# Nanobody design against a Burkholderiales DUF968 domain-containing protein

Target sequence: MTRAEMIHKGKLAELGCLACLRIHGPHAPGPVELHHYRGGGWGRGDFRTLVPLCPDHHRGPLGIHGLGTKGFDKHYPFTQRDLLDDALRLTA

Starting nanobody, numbered sequentially along the chain: QVQLQESGGGLVQAGGSLRLSCAASGSSFNPLVTDWDRQAPGKQRELVATIMYRGSTEYADSVKGRFTISRDNAKNTVYLQMNSLKPEDTAVYYCNALGYLNPINLSDYWGQGTQVTVSS

Modelled complex:
């Protein structure tokens, strides 16, 4: 893992769940998982595609795994791409 | 609408100190990231210091140990304490904040800048 990748992942963990941030605003720290966004022409495994999510929004029934890629984007008033764009702006 | 106002700049002799303030006004603004940047004449703008909403900070190597970024949430103000100032610190200092004003839109805001001049 490169120094740039380690720094980037650290910033993402500090942000917390980006879905929770849009829904609830600033919140107490909790578990964060790093999800690779799969849309748009990004290469697989590129750490700049990572979106920090809590287990509920990543693997839960109302998360990406539970709802599926399109289901997640339909269920919430924001998309996974919106969350990726937030991650990139907040860590730039 | 959010407005950022920098203050605290001025003329100071080398070795001196200044504290810059970046005050945010506007309802419901909770910045997630606040930066101080600076731009000297003929130079590119550079990132000086960053504070994230949970309190972690980062600094440019050129200012580490001399500058401290901090936040007062009650006053919605971010500070840059600048100690042991050098002539090469002479620049216009800008604050920039990223946050949600509306729950669905991440937005960035810039101040107008405050001049810091360090004489030898």
């Amino acid at each position: 893992m490169t120094r740039a990748e380690m720094i980037h992942k650290g910033k993402l963990a500090e942000l917390g769940c980006l879905a929770c941030l849009r829904i609830h605003g600033p919140h107490a720290p909790g578990p964060v998982e790093l999800h690779h966004y799969r849309g748009g022409g990004w290469g697989r495994g590129d750490f700049r595609t990572l979106v920090p999510l809590c287990p509920d929004h990543h693997r839960g029934p109302l998360g990406i795994h539970g709802l599926g890629t399109k289901g997640f984007d339909k269920h919430y008033p924001f998309t996974q791409r919106d969350l990726l764009d937030d991650a990139l702006r907040l860590t730039a | 609408q959010v407005q950022l106002q920098e203050s605290g700049g001025g003329l100071v002799q080398a070795g001196g100190s200044l504290r810059l303030s970046c005050a945010a006004s506007g309802s419901s603004f909770n910045p997630l990231v606040t930066d101080w940047d600076r731009q000297a004449p003929g130079k590119q703008r550079e990132l000086v210091a960053t504070i994230m909403y949970r309190g972690s900070t980062e600094y440019a190597d050129s200012v580490k140990g001399r500058f401290t970024i901090s936040r007062d949430n009650a006053k919605n103000t971010v500070y840059l304490q600048m100690n042991s100032l050098k002539p090469e610190d002479t620049a216009v200092y800008y604050c920039n904040a990223l946050g949600y004003l509306n729950p669905i839109n991440l937005s960035d805001y810039w101040g107008q800048g405050t001049q810091v001049t360090v004489s030898s």

All structures here are computed, and so is every verdict on whether a change helps, harms or maintains binding; none is measured.

## Mutant 1: Val33→Gln, Leu106→Ile

The starting nanobody is the first template. Its Val33, in CDR1, rests against target Leu90. Its Leu106, in CDR3, lies along the target helix carrying Asp86, Arg89 and Leu90, with a backbone hydrogen bond to Arg89.

Predicted binding is reduced, and the mutant finds no reliable pose. A polar glutamine may suit Leu90 poorly, and isoleucine may fit the helix differently, but the pair does not separate these effects.

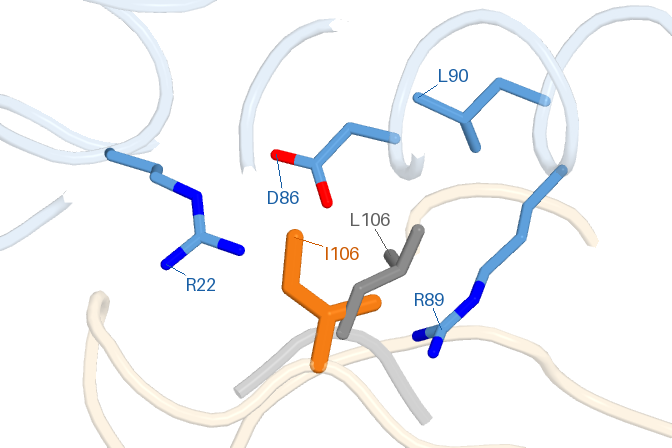
Leu106→Ile beside target Asp86, Arg89 and Leu90, with the old side chain gray, the new one orange and target residues blue. Dashes in these pictures mark polar contacts in a single prediction; the text counts only contacts that most of the models share.

## Mutant 2: Arg54→Gly, Tyr100→Phe

Binder Arg54, in CDR2, touches target Glu14 and Pro29 and hydrogen-bonds to His27 and to the backbones of Glu14 and His27. Tyr100, in CDR3, sits against target Leu21 and Arg22 and hydrogen-bonds to Asp86.

The modelled interaction gets weaker, with no dependable placement. Glycine removes a whole side chain and phenylalanine removes a hydroxyl, so lost hydrogen bonding at either site could be responsible.

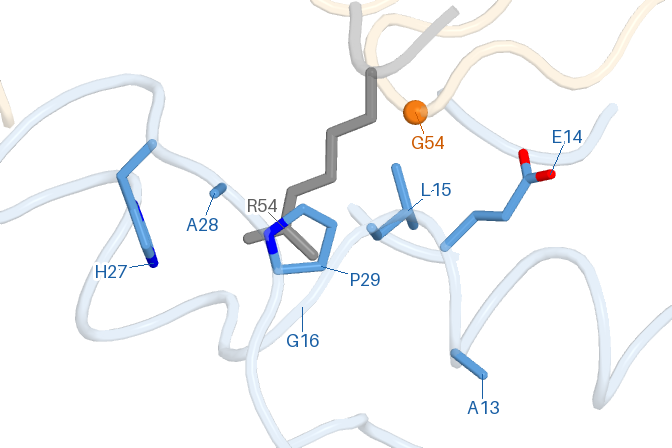
Arg54→Gly near target Glu14, His27 and Pro29.

## Mutant 3: Asn105→Trp, Leu106→Gln

In CDR3, Asn105 only grazes target Arg22, while Leu106 covers target Asp86, Arg89 and Leu90.

This mutant is expected to be a weaker binder, and its position on the target is uncertain. Glutamine puts a polar amide where leucine meets Leu90, a plausible cost, although the bulky tryptophan may also disturb the loop.

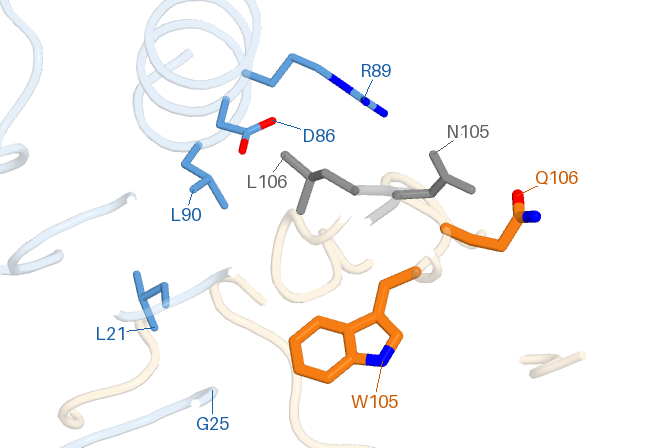
Asn105→Trp and Leu106→Gln, laid onto the template's pose, with target Leu21, Asp86, Arg89 and Leu90.

## Mutant 4: Arg54→Tyr, Leu98→Tyr

Binder Arg54 bridges target Glu14 and the loop holding His27. Leu98, in CDR3, nestles against target Arg89 and Leu90.

The mutant is inferior by the score and has no trustworthy pose. Tyrosine lacks arginine's charge and multiple hydrogen-bond donors, and it may be too large for leucine's place against the helix.

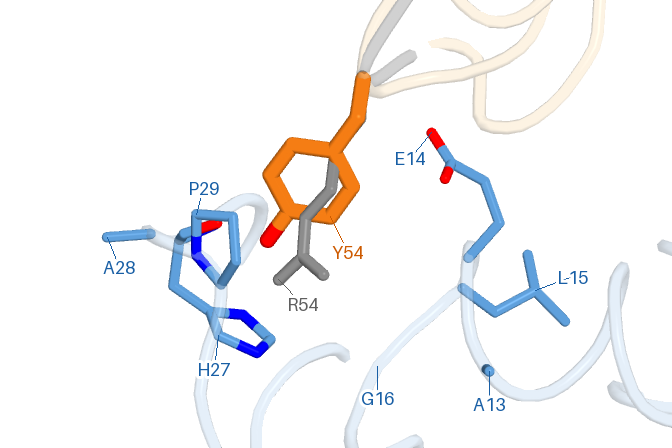
Arg54→Tyr, laid onto the template's pose, near target Glu14, His27 and Pro29.

## Mutant 5: Pro103→Met, Asp108→Met

Both swaps lie in CDR3, where Pro103 brushes target Arg22 and Asp108 forms a salt bridge with target Arg89.

Predicted binding falls, leaving the docking unresolved. Replacing proline may alter the loop's shape, and methionine at 108 offers no negative charge to the nearby arginine. Either could contribute.

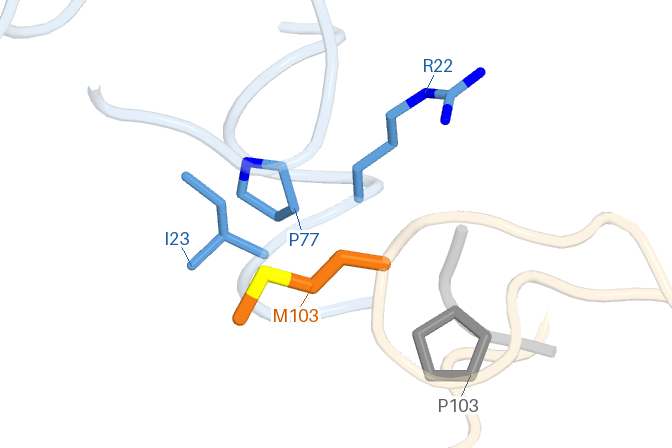
Pro103→Met near target Arg22, Ile23 and Pro77.

## Mutant 6: Ser107→Ala, Asp108→Trp

These CDR3 neighbours both meet target Arg89, Ser107 only marginally and Asp108 through its salt bridge.

A weaker binder is expected, and no convincing pose emerges. A large, uncharged ring may be a poor substitute for an acid here, though the alanine's share is unknown.

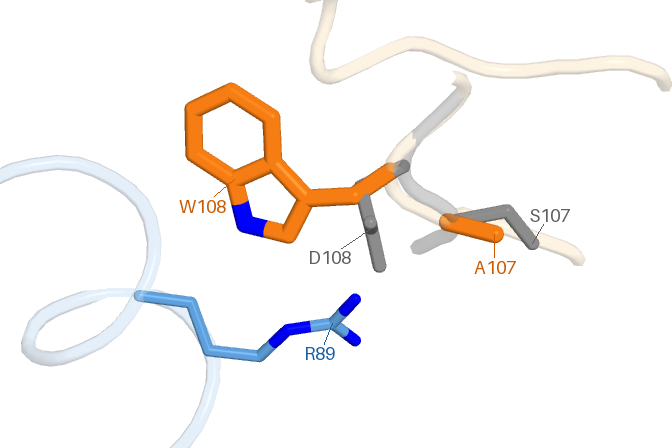
Ser107→Ala and Asp108→Trp, laid onto the template's pose, beside target Arg89.

## Mutant 7: Tyr53→Gly, Leu106→Ile

Binder Tyr53, in CDR2, lies against target Leu15, Leu21 and Pro26 and hydrogen-bonds to the Leu15 backbone. Leu106 sits on the target helix around Arg89.

By the score this mutant is inferior, and it cannot be placed with confidence. Glycine would leave a hydrophobic patch uncovered, but with Leu106 also changed, the loss cannot be assigned to Tyr53.

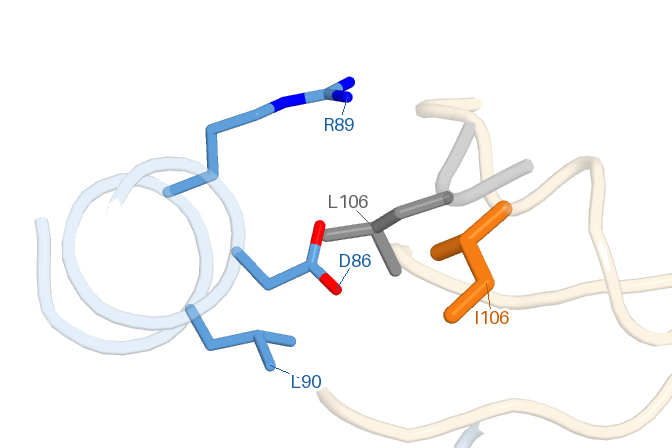
Leu106→Ile, laid onto the template's pose, with target Asp86, Arg89 and Leu90.

## Mutant 8: Ile104→Leu

Ile104, in CDR3, engages the target through a backbone hydrogen bond to Arg22.

Predicted binding is improved, and this mutant becomes the template. Leu104 keeps that bond and also reaches target Pro77, while binder Pro103 gains its own backbone hydrogen bond to Arg22. Moving the side-chain branch away from the backbone probably lets the loop settle more closely on the target.

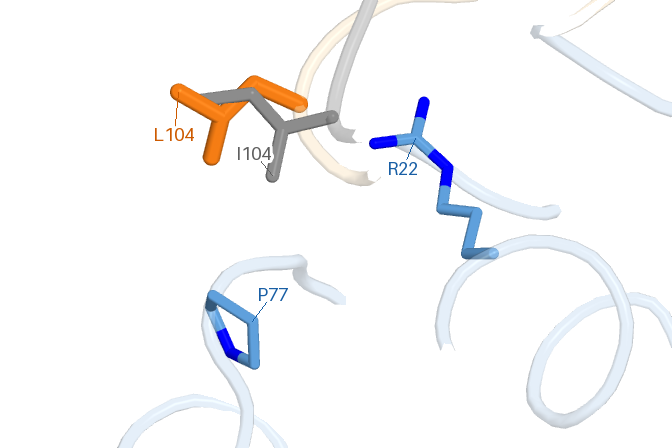
Ile104→Leu with target Arg22 and Pro77.

## Mutant 9: Arg54→Ser, Tyr100→Phe

In the new template, Arg54 touches target Glu14 and Pro29 and hydrogen-bonds to His27. Binder Tyr100 lies against target Leu21, Arg22 and Asp86, hydrogen-bonding to the last.

The modelled interaction gets much weaker, with no settled pose. Serine is probably too short to reach the His27 loop, and phenylalanine cannot donate a hydrogen bond to Asp86. As in mutant 2, the two losses are entangled.

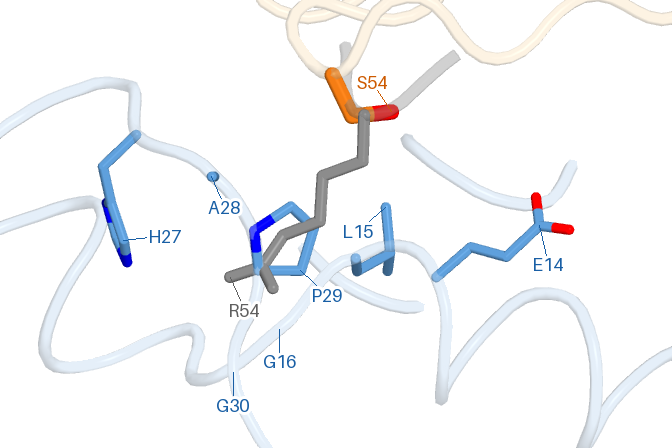
Arg54→Ser near target Glu14, His27 and Pro29.

## Mutant 10: Leu106→Ile

Binder Leu106 still contacts target Asp86, Arg89 and Leu90, with its backbone bonded to Arg89.

Predicted binding is sharply reduced, and the pose becomes unreliable. The two side chains are equally large and similarly hydrophobic, so shape is the likely cause: isoleucine branches next to the backbone and may spoil the packing or the hydrogen bond. This swap could also account for the losses in mutants 1 and 7.

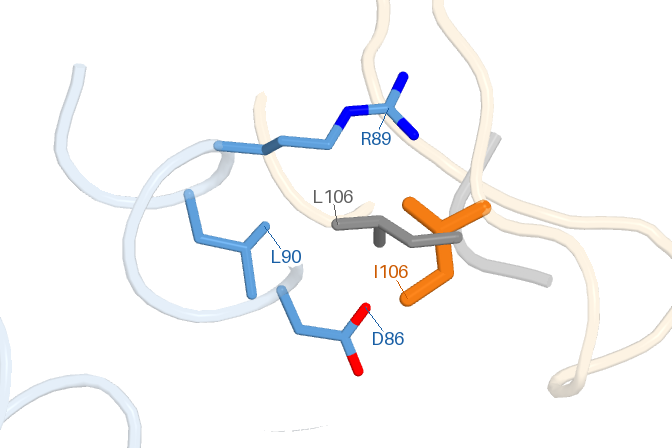
Leu106→Ile against target Asp86, Arg89 and Leu90.

## Mutant 11: Ser107→Thr

Ser107, in CDR3, makes only glancing contact with target Arg89.

The mutant is far inferior by the score and lacks a credible pose. So faint a contact does not explain this. Threonine's branch beside the backbone might distort the stretch that positions binder Leu106 and Asp108.

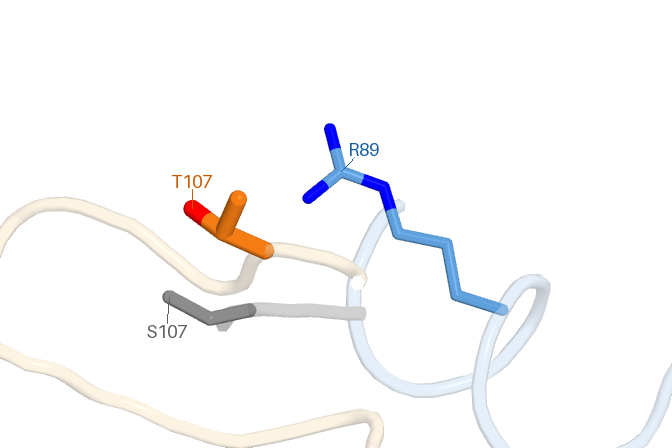
Ser107→Thr beside target Arg89.

## Mutant 12: Asn30→Phe, Pro103→Gly

Asn30, in CDR1, leans on Pro26 in a target loop. Pro103, in CDR3, makes a backbone hydrogen bond to target Arg22.

This mutant is expected to be a stronger binder and takes over as the template. Phe30 keeps the Pro26 contact, while Gly103 loses the hydrogen bond and only skims Arg22. Aromatic rings stack well on proline, which may explain the gain, but a more flexible CDR3 could also contribute.

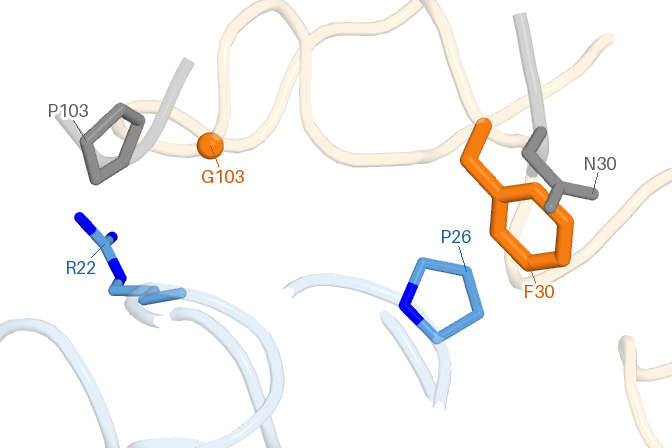
Asn30→Phe and Pro103→Gly with target Arg22 and Pro26.

## Mutant 13: Thr34→Asn, Thr57→Ala

Neither Thr34 in CDR1 nor Thr57 in CDR2 has a persistent contact with the target.

The modelled interaction gets stronger, so both swaps join the template. The new residues also lack steady target contacts. Elsewhere, however, binder Arg54 regains its hydrogen bond to the target's Glu14 backbone, and binder Asp108 regains its salt bridge with Arg89, both absent from the previous template. The effect is presumably indirect, through loop positioning, and cannot be credited to either swap alone.

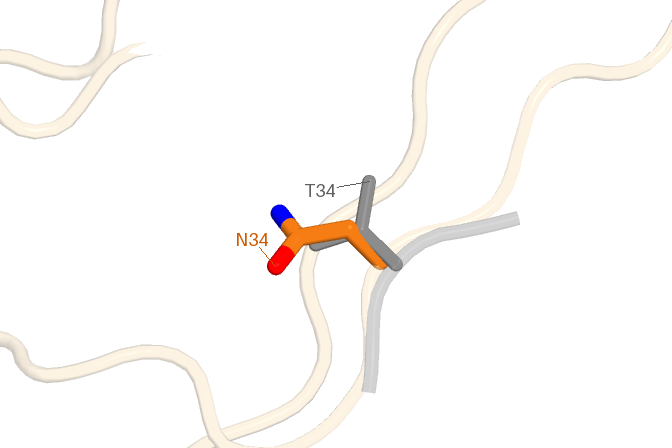
Thr34→Asn, with no target residue close enough to be drawn.

## Mutant 14: Leu32→Met, Tyr100→Met

Leu32, in CDR1, sits against target Leu21 and Leu90. Binder Tyr100 spans target Leu21, Arg22 and Asp86 and hydrogen-bonds to Asp86.

A much weaker binder is expected. Met32 touches the same leucines as before, whereas Met100 keeps only Arg22, losing both Leu21 and Asp86. That points to the missing ring and hydroxyl as the likelier cause, although neither swap is tested alone.

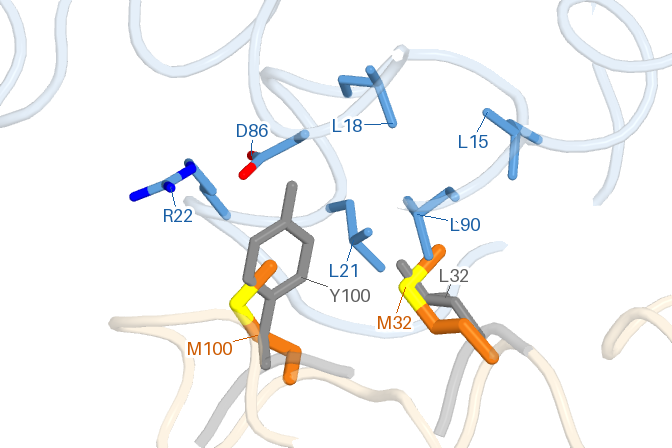
Leu32→Met and Tyr100→Met among target Leu21, Arg22, Asp86 and Leu90.

## Mutant 15: Asn105→His, Ser107→Leu

In CDR3, Asn105 lightly touches target Arg22, and Ser107 does the same with target Arg89.

Predicted binding is essentially unchanged, and the template stays. His105 has no lasting contact, and Leu107 remains at the fringe of Arg89. Leucine's acceptance here suggests that threonine's problem in mutant 11 is its branching rather than its size, though the templates differ.

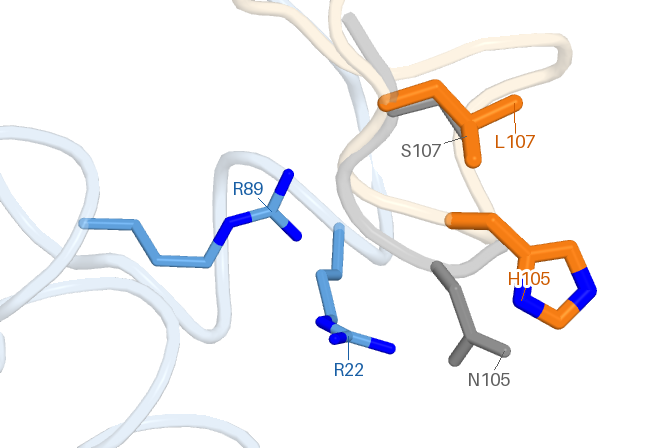
Asn105→His and Ser107→Leu near target Arg22 and Arg89.

## Mutant 16: Ser107→Leu, Asp108→Glu

Binder Ser107 sits at the edge of target Arg89, with which binder Asp108 forms a salt bridge.

The score is about level, so neither swap is kept. Leu107 makes no consistent contact, and Glu108 only brushes Arg89. The salt bridge thus appears dispensable in this template, though glutamate preserves a nearby negative charge that methionine and tryptophan do not.

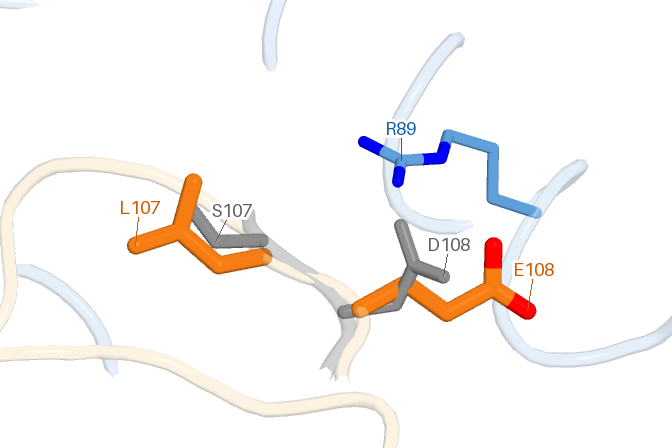
Ser107→Leu and Asp108→Glu beside target Arg89.

## Mutant 17: Ser28→Gly, Asn105→His

Ser28, in CDR1, has no regular contact with the target, and Asn105, in CDR3, just reaches target Arg22.

The modelled interaction stays about as strong, and the template is retained. Gly28 makes no steady contact either, and His105 grazes Arg22 much as asparagine does. Both positions seem peripheral enough to absorb these swaps.

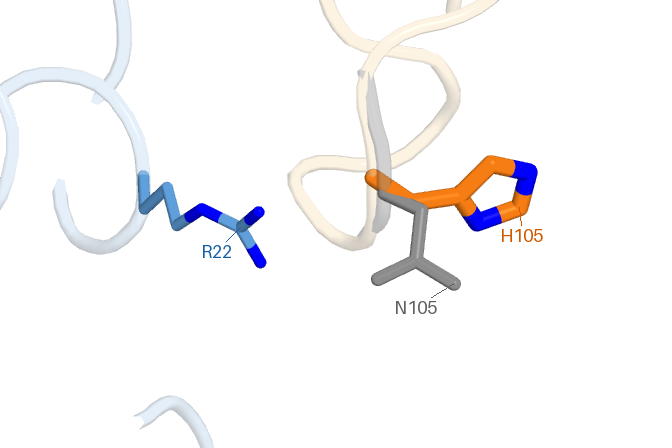
Asn105→His near target Arg22.

## The resulting design

Mutant 13 is the best design overall, carrying Asn30→Phe, Thr34→Asn, Thr57→Ala, Pro103→Gly and Ile104→Leu. It is far superior to the starting nanobody by the score, although confidence in its predicted interface is only moderate.

Final sequence: QVQLQESGGGLVQAGGSLRLSCAASGSSFFPLVNDWDRQAPGKQRELVATIMYRGSAEYADSVKGRFTISRDNAKNTVYLQMNSLKPEDTAVYYCNALGYLNGLNLSDYWGQGTQVTVSS

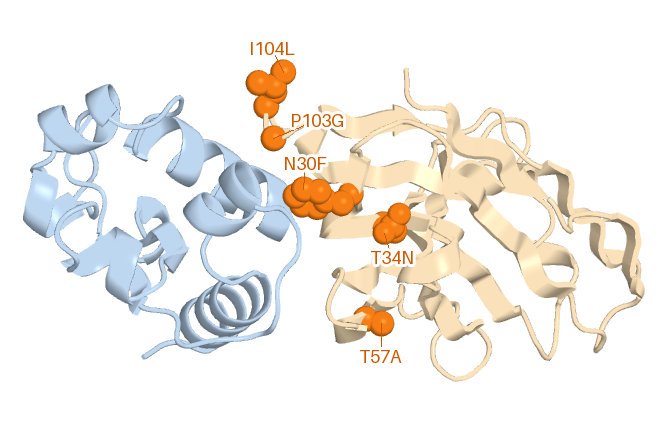
The whole final complex, with the target pale blue, the binder pale orange and side chains that differ from the start as orange spheres.

## What this target wants from a binder

The predictions favor hydrophobic cover for the target's helical leucines. Binder Leu32, Val33, Leu98 and Leu106 gather on Leu90, while Met52 and Tyr53 cover Leu15. Phe30 lies against target Leu21, Gly25 and Pro26.

Polar partners surround this core. Binder Arg54 hydrogen-bonds to the backbones of target Glu14 and His27, Ser56 bonds to Glu14, and Glu58 pairs with Lys11. Tyr100 offers a ring to target Leu21 and Arg22 and a hydroxyl to Asp86. Every mutant replacing Arg54 or Tyr100 has reduced predicted binding, though always with a second swap present.

In CDR3, the predictions favor leucine at 104 and 106, whose backbones bond to target Arg22 and Arg89 respectively, and an acidic residue at 108. Positions 28, 105 and 107 allow some variation. The clearest thing to avoid is branching next to the backbone at 104, 106 and 107, where isoleucine or threonine fares worse in single-swap comparisons.